# A minibinder against a MULE transposase domain-containing protein from Phytophthora

The target is the MULE transposase domain-containing protein from Phytophthora, shown here as the stretch used for design, which may be one domain of it.

Target sequence: MSRRFETVLQDLPSLSTVQNFVQHYSRTHLTCNDRVDDLRKWIHGRAFTGREDLAQPFTYAWDLDADGKPVVGNSSEERPFVVGLTTKTLMLRLMRPPESFVLHVDATYKLIYRWYPVFVVGISDRSRGFHLVSMFIISGETQDVIQPMLMALRRLYSVISGQAW

The binder is a 75-residue minibinder, and the first parent is the starting design.

Starting design: DKEIEKLKKEFQKELEKLKKENFSDEEIKEFYEDMEAFIAMMKELYKIGINLKEIKMLLKKYLKIVKKFIEKREQ

Folding the sequences together gives this model.
Amino acid sequence: MSRRFETVLQDLPSLSTVQNFVQHYSRTHLTCNDRVDDLRKWIHGRAFTGREDLAQPFTYAWDLDADGKPVVGNSSEERPFVVGLTTKTLMLRLMRPPESFVLHVDATYKLIYRWYPVFVVGISDRSRGFHLVSMFIISGETQDVIQPMLMALRRLYSVISGQAW
Amino acid sequence: DKEIEKLKKEFQKELEKLKKENFSDEEIKEFYEDMEAFIAMMKELYKIGINLKEIKMLLKKYLKIVKKFIEKREQ
Repeated sequence: MSRRFETVLQDLPSLSTVQNFVQHYSRTHLTCNDRVDDLRKWIHGRAFTGREDLAQPFTYAWDLDADGKPVVGNSSEERPFVVGLTTKTLMLRLMRPPESFVLHVDATYKLIYRWYPVFVVGISDRSRGFHLVSMFIISGETQDVIQPMLMALRRLYSVISGQAW
Repeated sequence: DKEIEKLKKEFQKELEKLKKENFSDEEIKEFYEDMEAFIAMMKELYKIGINLKEIKMLLKKYLKIVKKFIEKREQ
């Protein structure tokens, strides 16, 4: 049974409104550095430019390199990475009053190339059910990844919607 | 690739079963749009070498989450 992380948000204008009950799982096991290089190239080839079609998948992150591309390194304790994958259509689902929805985070383990966890992030409201917002590929699994994930979401939403979150 | 399309059709069938019980046409359209985006993201993950077993697990996870919220709405 996978460990499940569920975060309930009462107000989304700031990171301080995020509540999370994240259980720590064993970190992913990395087998080879050249596979990380392949992942980095894939991520950088799809990095958000702002010119994507509404349904076009793209990657994004809070930590960006000098070229504005997501930082993807070895999953060391000093430099874990958190890289999102979404579309403009999905991000625009957040374009509603923050008190009207609850943000949910659910993690899976050992699903991705080189055993990276994948998080599924969505929102729910009282009348509409669940809507997917983003997925994240994460080199770690601690509570520390929730903040970079939410910062990346907030920044991306601001760019796409033209509104502060 | 062909297997991903088969899984997409299975997911569509599950959504069709659920849509008529408690959802408006607009809500159902949004579910299909979200599903299409999810599948597009799975296809990109497949290009990086994620195998079909892992893609099936992600699709099952997504469907489980959708069913969980549909059950809560029916309360």

Every structure and every binding effect described here is a computed prediction; none of these proteins has been made or tested in the laboratory.

## I50F and V66F

I50 sits in the binder's loop between helices 2 and 3, where it packs against the target's I112. V66, on helix 3, only grazes the target's F130. Both mutations install phenylalanine.

The variant is predicted to bind more tightly, and it becomes the new parent. F50 now packs on the target's W115 and V118, while F66 makes no more of F130 than valine did. On helix 2, E30 gains a salt bridge and a backbone hydrogen bond to R93, and F31 reaches H131. A large aromatic side chain probably suits the greasy surface facing the loop, though the two mutations are not separated.

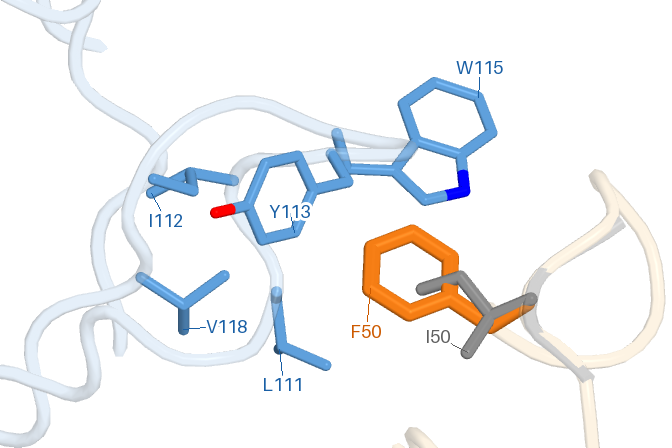
Close-up of I50F, with the old side chain in gray, the new one in orange and the target's L111, I112, Y113, W115 and V118 in blue. Throughout, dashed lines are the polar contacts of just the one model drawn; the text follows the consensus of the predictions, so the two can differ.

## E33F, F50I and L58N

E33, on helix 2, forms a salt bridge with the target's R93. F50 packs on W115 and V118, and here it returns to isoleucine. L58, on helix 3, packs on L111 and V118, and asparagine replaces it.

Predicted binding is greatly reduced, so the parent stays. The model does not place this variant reliably, which leaves no new contacts to interpret. E33F removes a negative charge opposite an arginine and L58N puts a polar group against greasy residues; either could hurt, and the variant cannot apportion the blame.

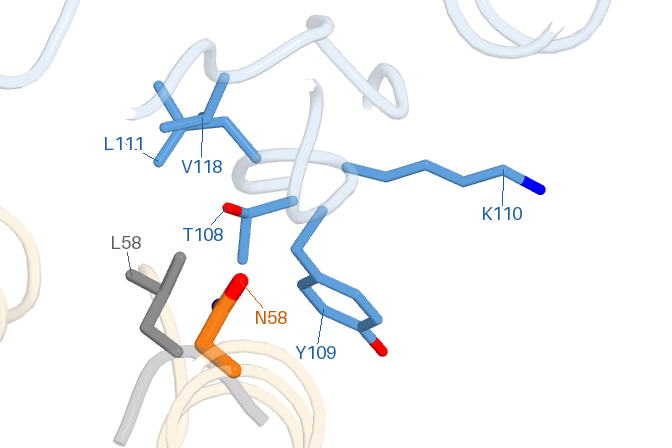
Close-up of L58N with the target's T108, Y109, K110, L111 and V118.

## A40L, E44Q and I48R

These three positions lie along helix 2. A40 packs on the target's P57. E44 packs on W42, R46 and P57 and forms a salt bridge with R46. I48 packs on W42 and W115.

The combination is predicted to be strongly deleterious, and the parent is kept. Again the predicted placement is too uncertain to show what the new side chains do. A plausible reason is charge: glutamine cannot pair with R46 as glutamate does, and I48R adds a positive charge to a neighborhood that already has one. The bulkier leucine at 40 may also contribute.

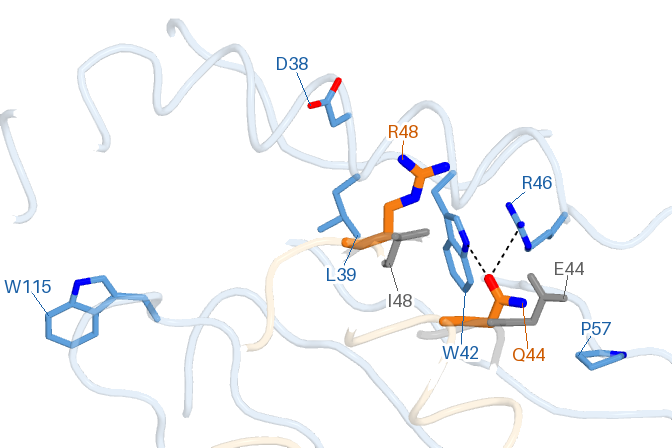
Close-up of E44Q and I48R with the target's D38, L39, W42, R46, P57 and W115.

## E27Q and L58K

E27, near the start of helix 2, lightly touches the target's S127. L58, on helix 3, packs on L111 and V118. One mutation removes a negative charge, and the other adds a positive one.

This variant is predicted to bind more weakly and is not carried forward. Locally it looks busier: Q27 hydrogen-bonds to the backbone of S127, and K58 packs on T108, L111, V118 and V120 and hydrogen-bonds to the backbone of V118. Elsewhere, the backbone hydrogen bonds from E30 to R93 and from G49 to R114 disappear. Those losses may outweigh the gains, but the contacts do not settle it.

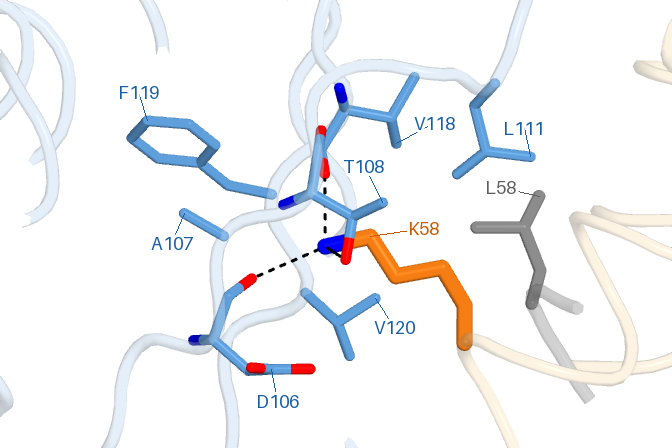
Close-up of L58K with the target's D106, A107, T108, L111, V118, F119 and V120.

## A37S and I65Y

A37, on helix 2, packs on the target's L90. I65, on helix 3, packs on D106 and F130. Both mutations add a hydroxyl group.

Predicted affinity increases, and this variant becomes the parent. S37 hydrogen-bonds to T87 and packs on both T87 and L90. Y65 hydrogen-bonds to D106 and still packs on F130. Some packing is lost elsewhere, from E30 on H131 and from I48 and F50 on W115. The likely benefit is that each new side chain adds a polar contact while keeping a greasy one, although the two were tried only together.

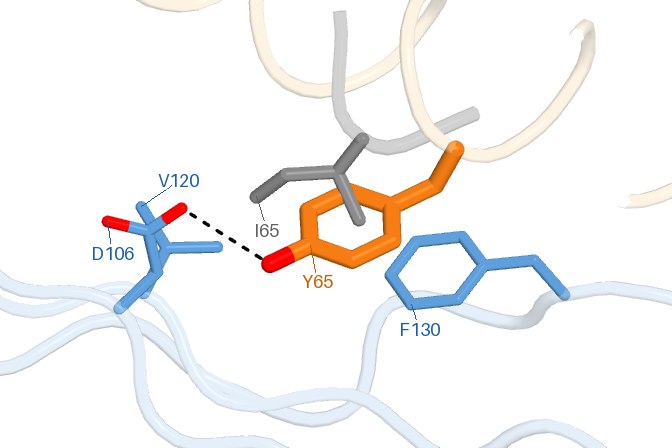
Close-up of I65Y with the target's D106, V120 and F130.

## S37R and Y65F

Both positions have just changed. S37 hydrogen-bonds to the target's T87 and packs on T87 and L90; Y65 hydrogen-bonds to D106 and packs on F130. Arginine now replaces the serine, and phenylalanine the tyrosine.

The pair is predicted to weaken binding severely, and the parent stands. No trustworthy placement emerges for the variant. Arginine is far larger than serine and may not fit where the helix lies close to the target, while phenylalanine lacks the hydroxyl that reaches D106.

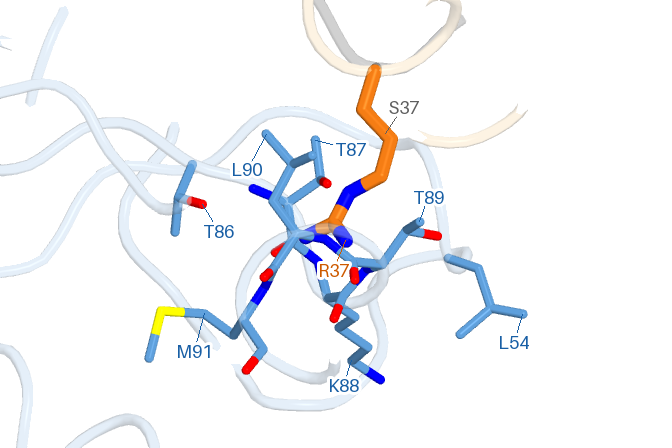
Close-up of S37R, laid onto the earlier design's pose, with the target's L54, T86, T87, K88, T89, L90 and M91.

## M41V and Y65F

M41, on helix 2, is buried in the target's P57, L85, T86, T87, L90 and M135. Y65 is the helix 3 tyrosine bonded to D106. Valine shortens the first side chain, and Y65F appears again with a different partner.

Predicted binding is reduced, and the parent remains. V41 keeps only P57 and L85, while F65 packs on D106 and F130 without the hydrogen bond. The smaller valine probably leaves part of the greasy pocket unfilled, and the missing hydroxyl may add to the cost. The drop is milder than with S37R, which hints that the arginine was the more harmful partner there.

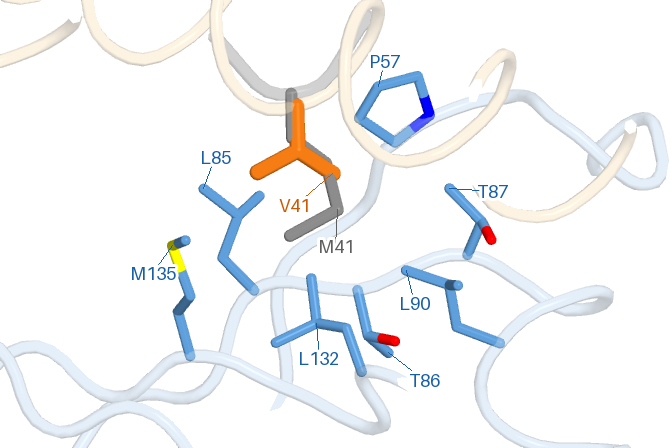
Close-up of M41V with the target's P57, L85, T86, T87, L90, L132 and M135.

## A40P and L58V

A40 packs on the target's P57 from within helix 2. L58, on helix 3, packs on L111 and M135. Proline and valine take their places.

This variant is predicted to bind far more weakly, so the parent is unchanged. P40 hardly meets P57, and V58 makes only light contact with T108, V118, V120 and M135. E30 loses its packing and backbone hydrogen bond to R93, and F31 lets go of H131. Proline inside a helix typically disrupts it, which would fit these losses along helix 2.

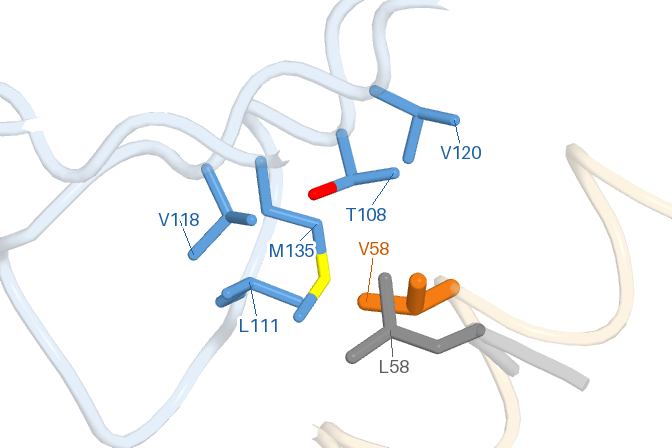
Close-up of L58V with the target's T108, L111, V118, V120 and M135.

## F31L and A40I

F31, on helix 2, packs on the target's H131, and A40 packs on P57. Leucine replaces the aromatic ring, and isoleucine enlarges the alanine.

The result is predicted to be strongly deleterious, and the parent is retained. L31 merely brushes F130 and H131. I40 still packs on P57, but neighboring M41 loses P57 and T87. Leucine has no aromatic face to offer the histidine, and the bulk at 40 may push M41 out of place; the variant does not separate the two effects.

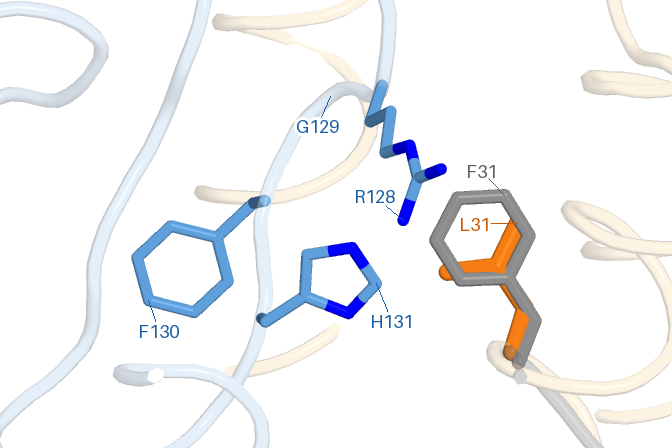
Close-up of F31L with the target's R128, G129, F130 and H131.

## F38V, E44L and K61Y

On helix 2, F38 packs on the target's L132, and E44 packs on R46 and P57 while pairing with the charge of R46. On helix 3, K61 packs on D106 and T108 and forms a salt bridge with D106.

Predicted affinity decreases, and the parent holds. V38 scarcely reaches L132, L44 packs on R46 alone, and Y61 only skims D106 and T108. The salt bridges to R46 and D106 are both gone, a likely reason for the decline, with the smaller side chain at 38 a possible contributor.

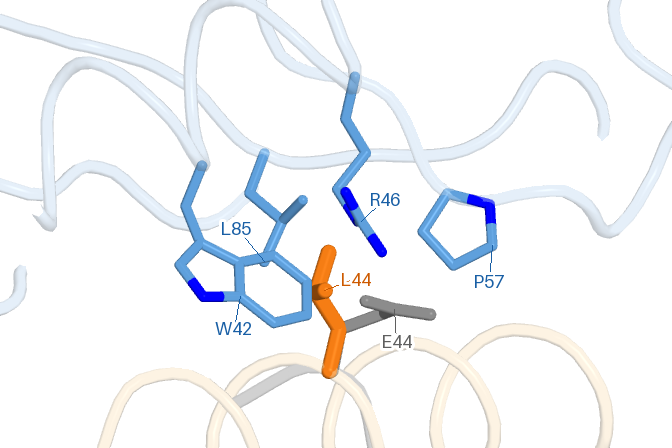
Close-up of E44L with the target's W42, R46, P57 and L85.

## D34E and R73G

D34, on helix 2, packs on the target's L90, forms a salt bridge with R93 and hydrogen-bonds to H131. R73, near the end of the binder, hydrogen-bonds to the backbone of S127. The first mutation keeps the charge; the second removes the side chain.

Predicted binding is essentially unchanged, and the parent is not replaced. E34 preserves the salt bridge and hydrogen bond and also packs on R93 and H131, whereas G73 just touches S127. Retaining the negative charge probably matters more than its exact reach, and the hydrogen bond from R73 seems dispensable, unless a gain at one site hides a loss at the other.

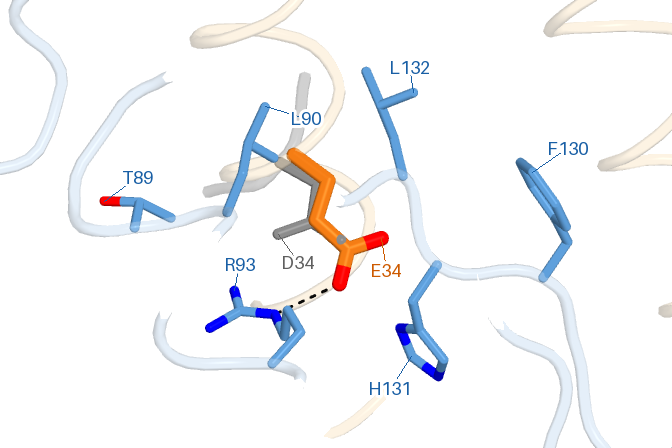
Close-up of D34E with the target's T89, L90, R93, F130, H131 and L132.

## F31Y and N51S

F31 packs on the target's H131 from helix 2. N51, in the loop, has no lasting contact with the target. The mutations give tyrosine and serine.

The variant is predicted to strengthen binding and becomes the parent. Y31 keeps its packing on H131 and hydrogen-bonds to the backbone of F130; S51 remains out of contact. K61 also gains a hydrogen bond to the backbone of A107, while E30 loses a salt bridge with R128. Tyrosine keeps the aromatic ring and adds a polar group, the likeliest source of the gain, though N51S could act indirectly.

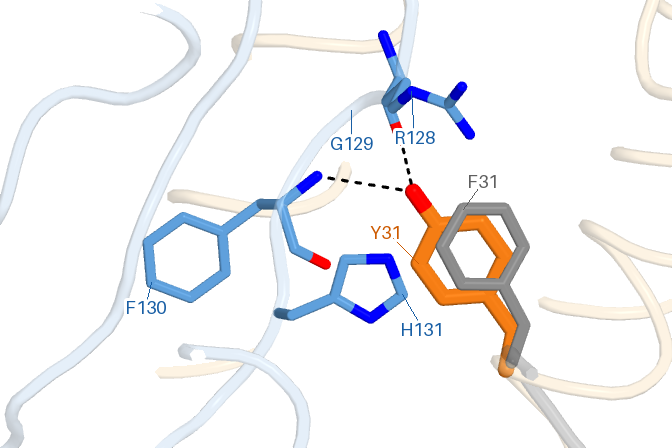
Close-up of F31Y with the target's R128, G129, F130 and H131.

## M41F, F50T and E54R

M41 fills the pocket formed by the target's P57, L85, T86, T87, L90 and M135. F50, in the loop, packs on I112, W115 and V118. E54, on helix 3, packs on I112 and hydrogen-bonds to the backbone of Y113.

Predicted binding falls sharply, and the parent stays in place. F41 keeps the pocket contacts and adds L132, but T50 has no steady contact and R54 barely meets L111. Since F41 still packs well, the loss more likely stems from replacing the greasy loop residue with a small polar one, from E54R, or from both.

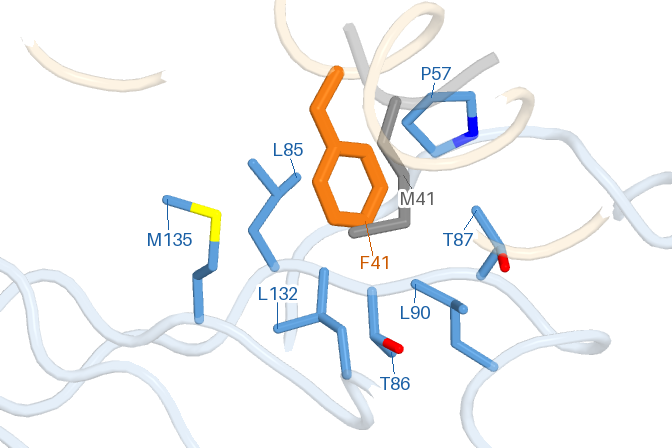
Close-up of M41F with the target's P57, L85, T86, T87, L90, L132 and M135.

## Y46K, M57A and L58V

Y46, on helix 2, has no steady contact with the target. On helix 3, M57 lightly touches K110, and L58 packs on V118. L58V returns, now without A40P.

The variant is predicted to be beneficial and becomes the parent. K46 still touches nothing on the target, A57 grazes T108, and V58 lightly meets V118, V120 and M135. L45 gains packing on M135, but K61 loses its hydrogen bond to the backbone of A107. These contacts do not explain the improvement. They do show that valine at 58 can be tolerated, which makes A40P the likelier culprit in the earlier pairing.

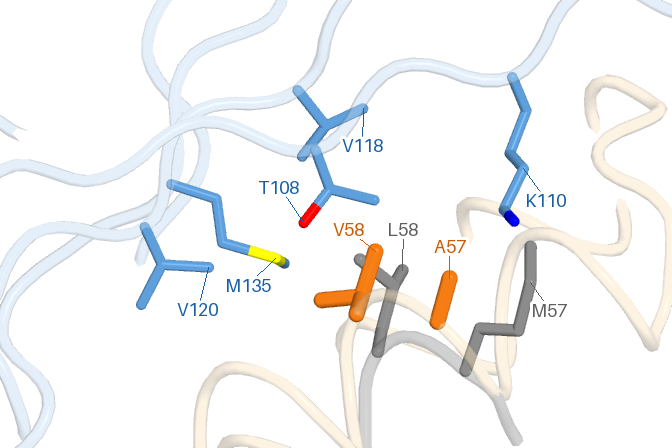
Close-up of L58V and M57A with the target's T108, K110, V118, V120 and M135.

## K53D and V58M

K53, on helix 3, makes no steady contact with the target. V58, on the same helix, lightly touches V118, V120 and M135. The mutations reverse a charge and lengthen a greasy side chain.

Predicted binding is weaker, and the parent is kept. D53 remains out of contact, and M58 packs on M135. Around them, I48 and F50 gain Y113, while E44 loses W42, K61 loses V120 and Y65 loses H104. The contact changes are mixed and offer no clear reason for the result.

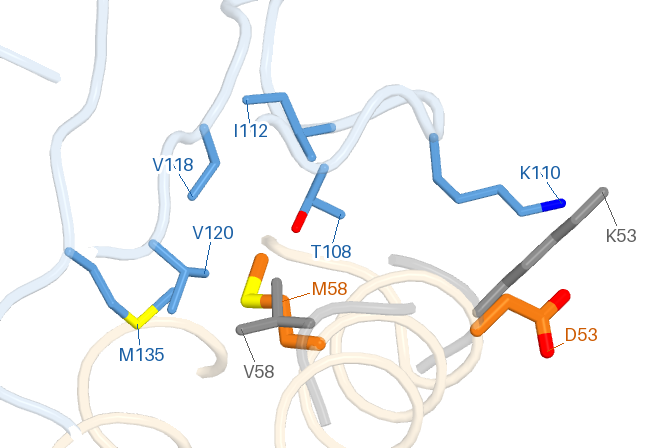
Close-up of V58M and K53D with the target's T108, K110, I112, V118, V120 and M135.

## E30D, Y31W and A40S

All three lie on helix 2. E30 packs on the target's R93, with a salt bridge and a backbone hydrogen bond to it. Y31 packs on F130 and H131 and hydrogen-bonds to the backbone of G129 and F130. A40 packs on P57.

This variant is predicted to bind more weakly, so the parent survives. D30 and S40 reproduce the old contacts. W31 keeps H131 and the hydrogen bond to F130 but loses G129 and the packing on F130, and R73 loses its hydrogen bond to S127. The larger tryptophan, which has no hydroxyl, is the likeliest cause, though not an isolated one.

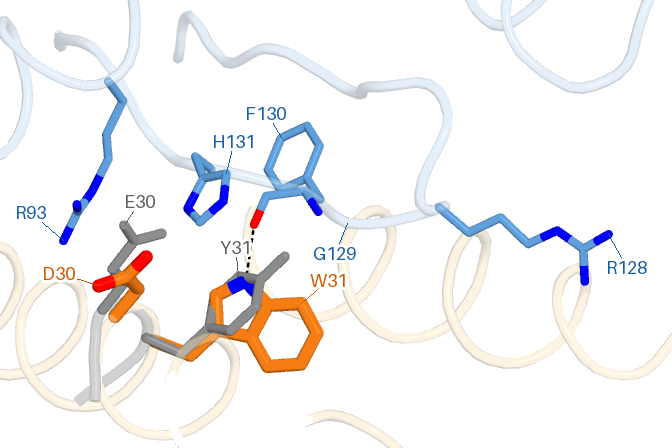
Close-up of Y31W and E30D with the target's R93, R128, G129, F130 and H131.

## The final design

The best design overall is the variant that introduced Y46K, M57A and L58V. It also carries I50F, V66F, A37S, I65Y, F31Y and N51S, and it is predicted to bind much more tightly than the starting design.

Final design: DKEIEKLKKEFQKELEKLKKENFSDEEIKEYYEDMESFIAMMKELKKIGFSLKEIKAVLKKYLKYFKKFIEKREQ

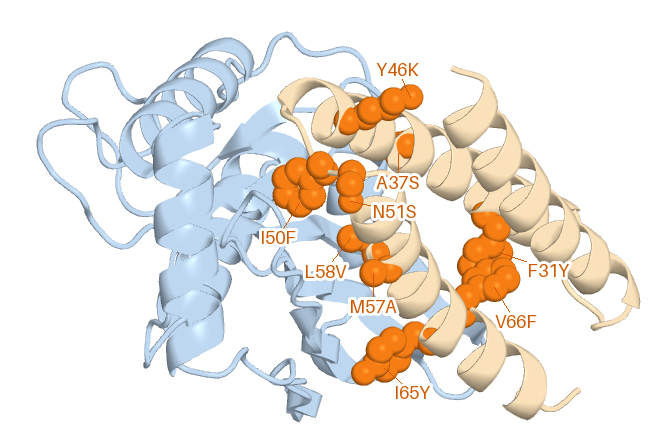
The whole final complex, with the target in pale blue, the binder in pale orange and the side chains that differ from the start as orange spheres.

## What this target wants from a binder

The predictions favor a helix 2 that alternates greasy and acidic contacts. M41 sits at its center and needs a long or large greasy side chain to fill the pocket around the target's L85, L90 and M135; valine appears too small. Acidic residues at 30, 33 and 34 face R93, and E44 faces R46. Keep those negative charges: aspartate and glutamate look interchangeable at 34, while variants that neutralized 33 or 44 all fared worse, always in company.

Position 31 favors tyrosine, which combines an aromatic ring with a hydrogen bond to the target's backbone. Where helix 2 runs close to the target, keep side chains small: serine at 37 and alanine at 40. Arginine at 37 and leucine, isoleucine or proline at 40 all appeared in variants with severe losses, though never alone.

In the loop, position 50 favors phenylalanine against W115 and V118. On helix 3, Y65 serves both F130 and D106, and K61 suits the acidic D106. Position 58 accepts leucine or valine, while variants with asparagine, lysine or methionine there did worse, again alongside other mutations.

Above all, the predictions advise against giving up a charge that faces an opposite charge, putting polar groups where the target is greasy, and adding bulk where the helix sits close. Some gains, notably the last one carried forward, have no visible cause in the contacts and are best treated as leads rather than rules.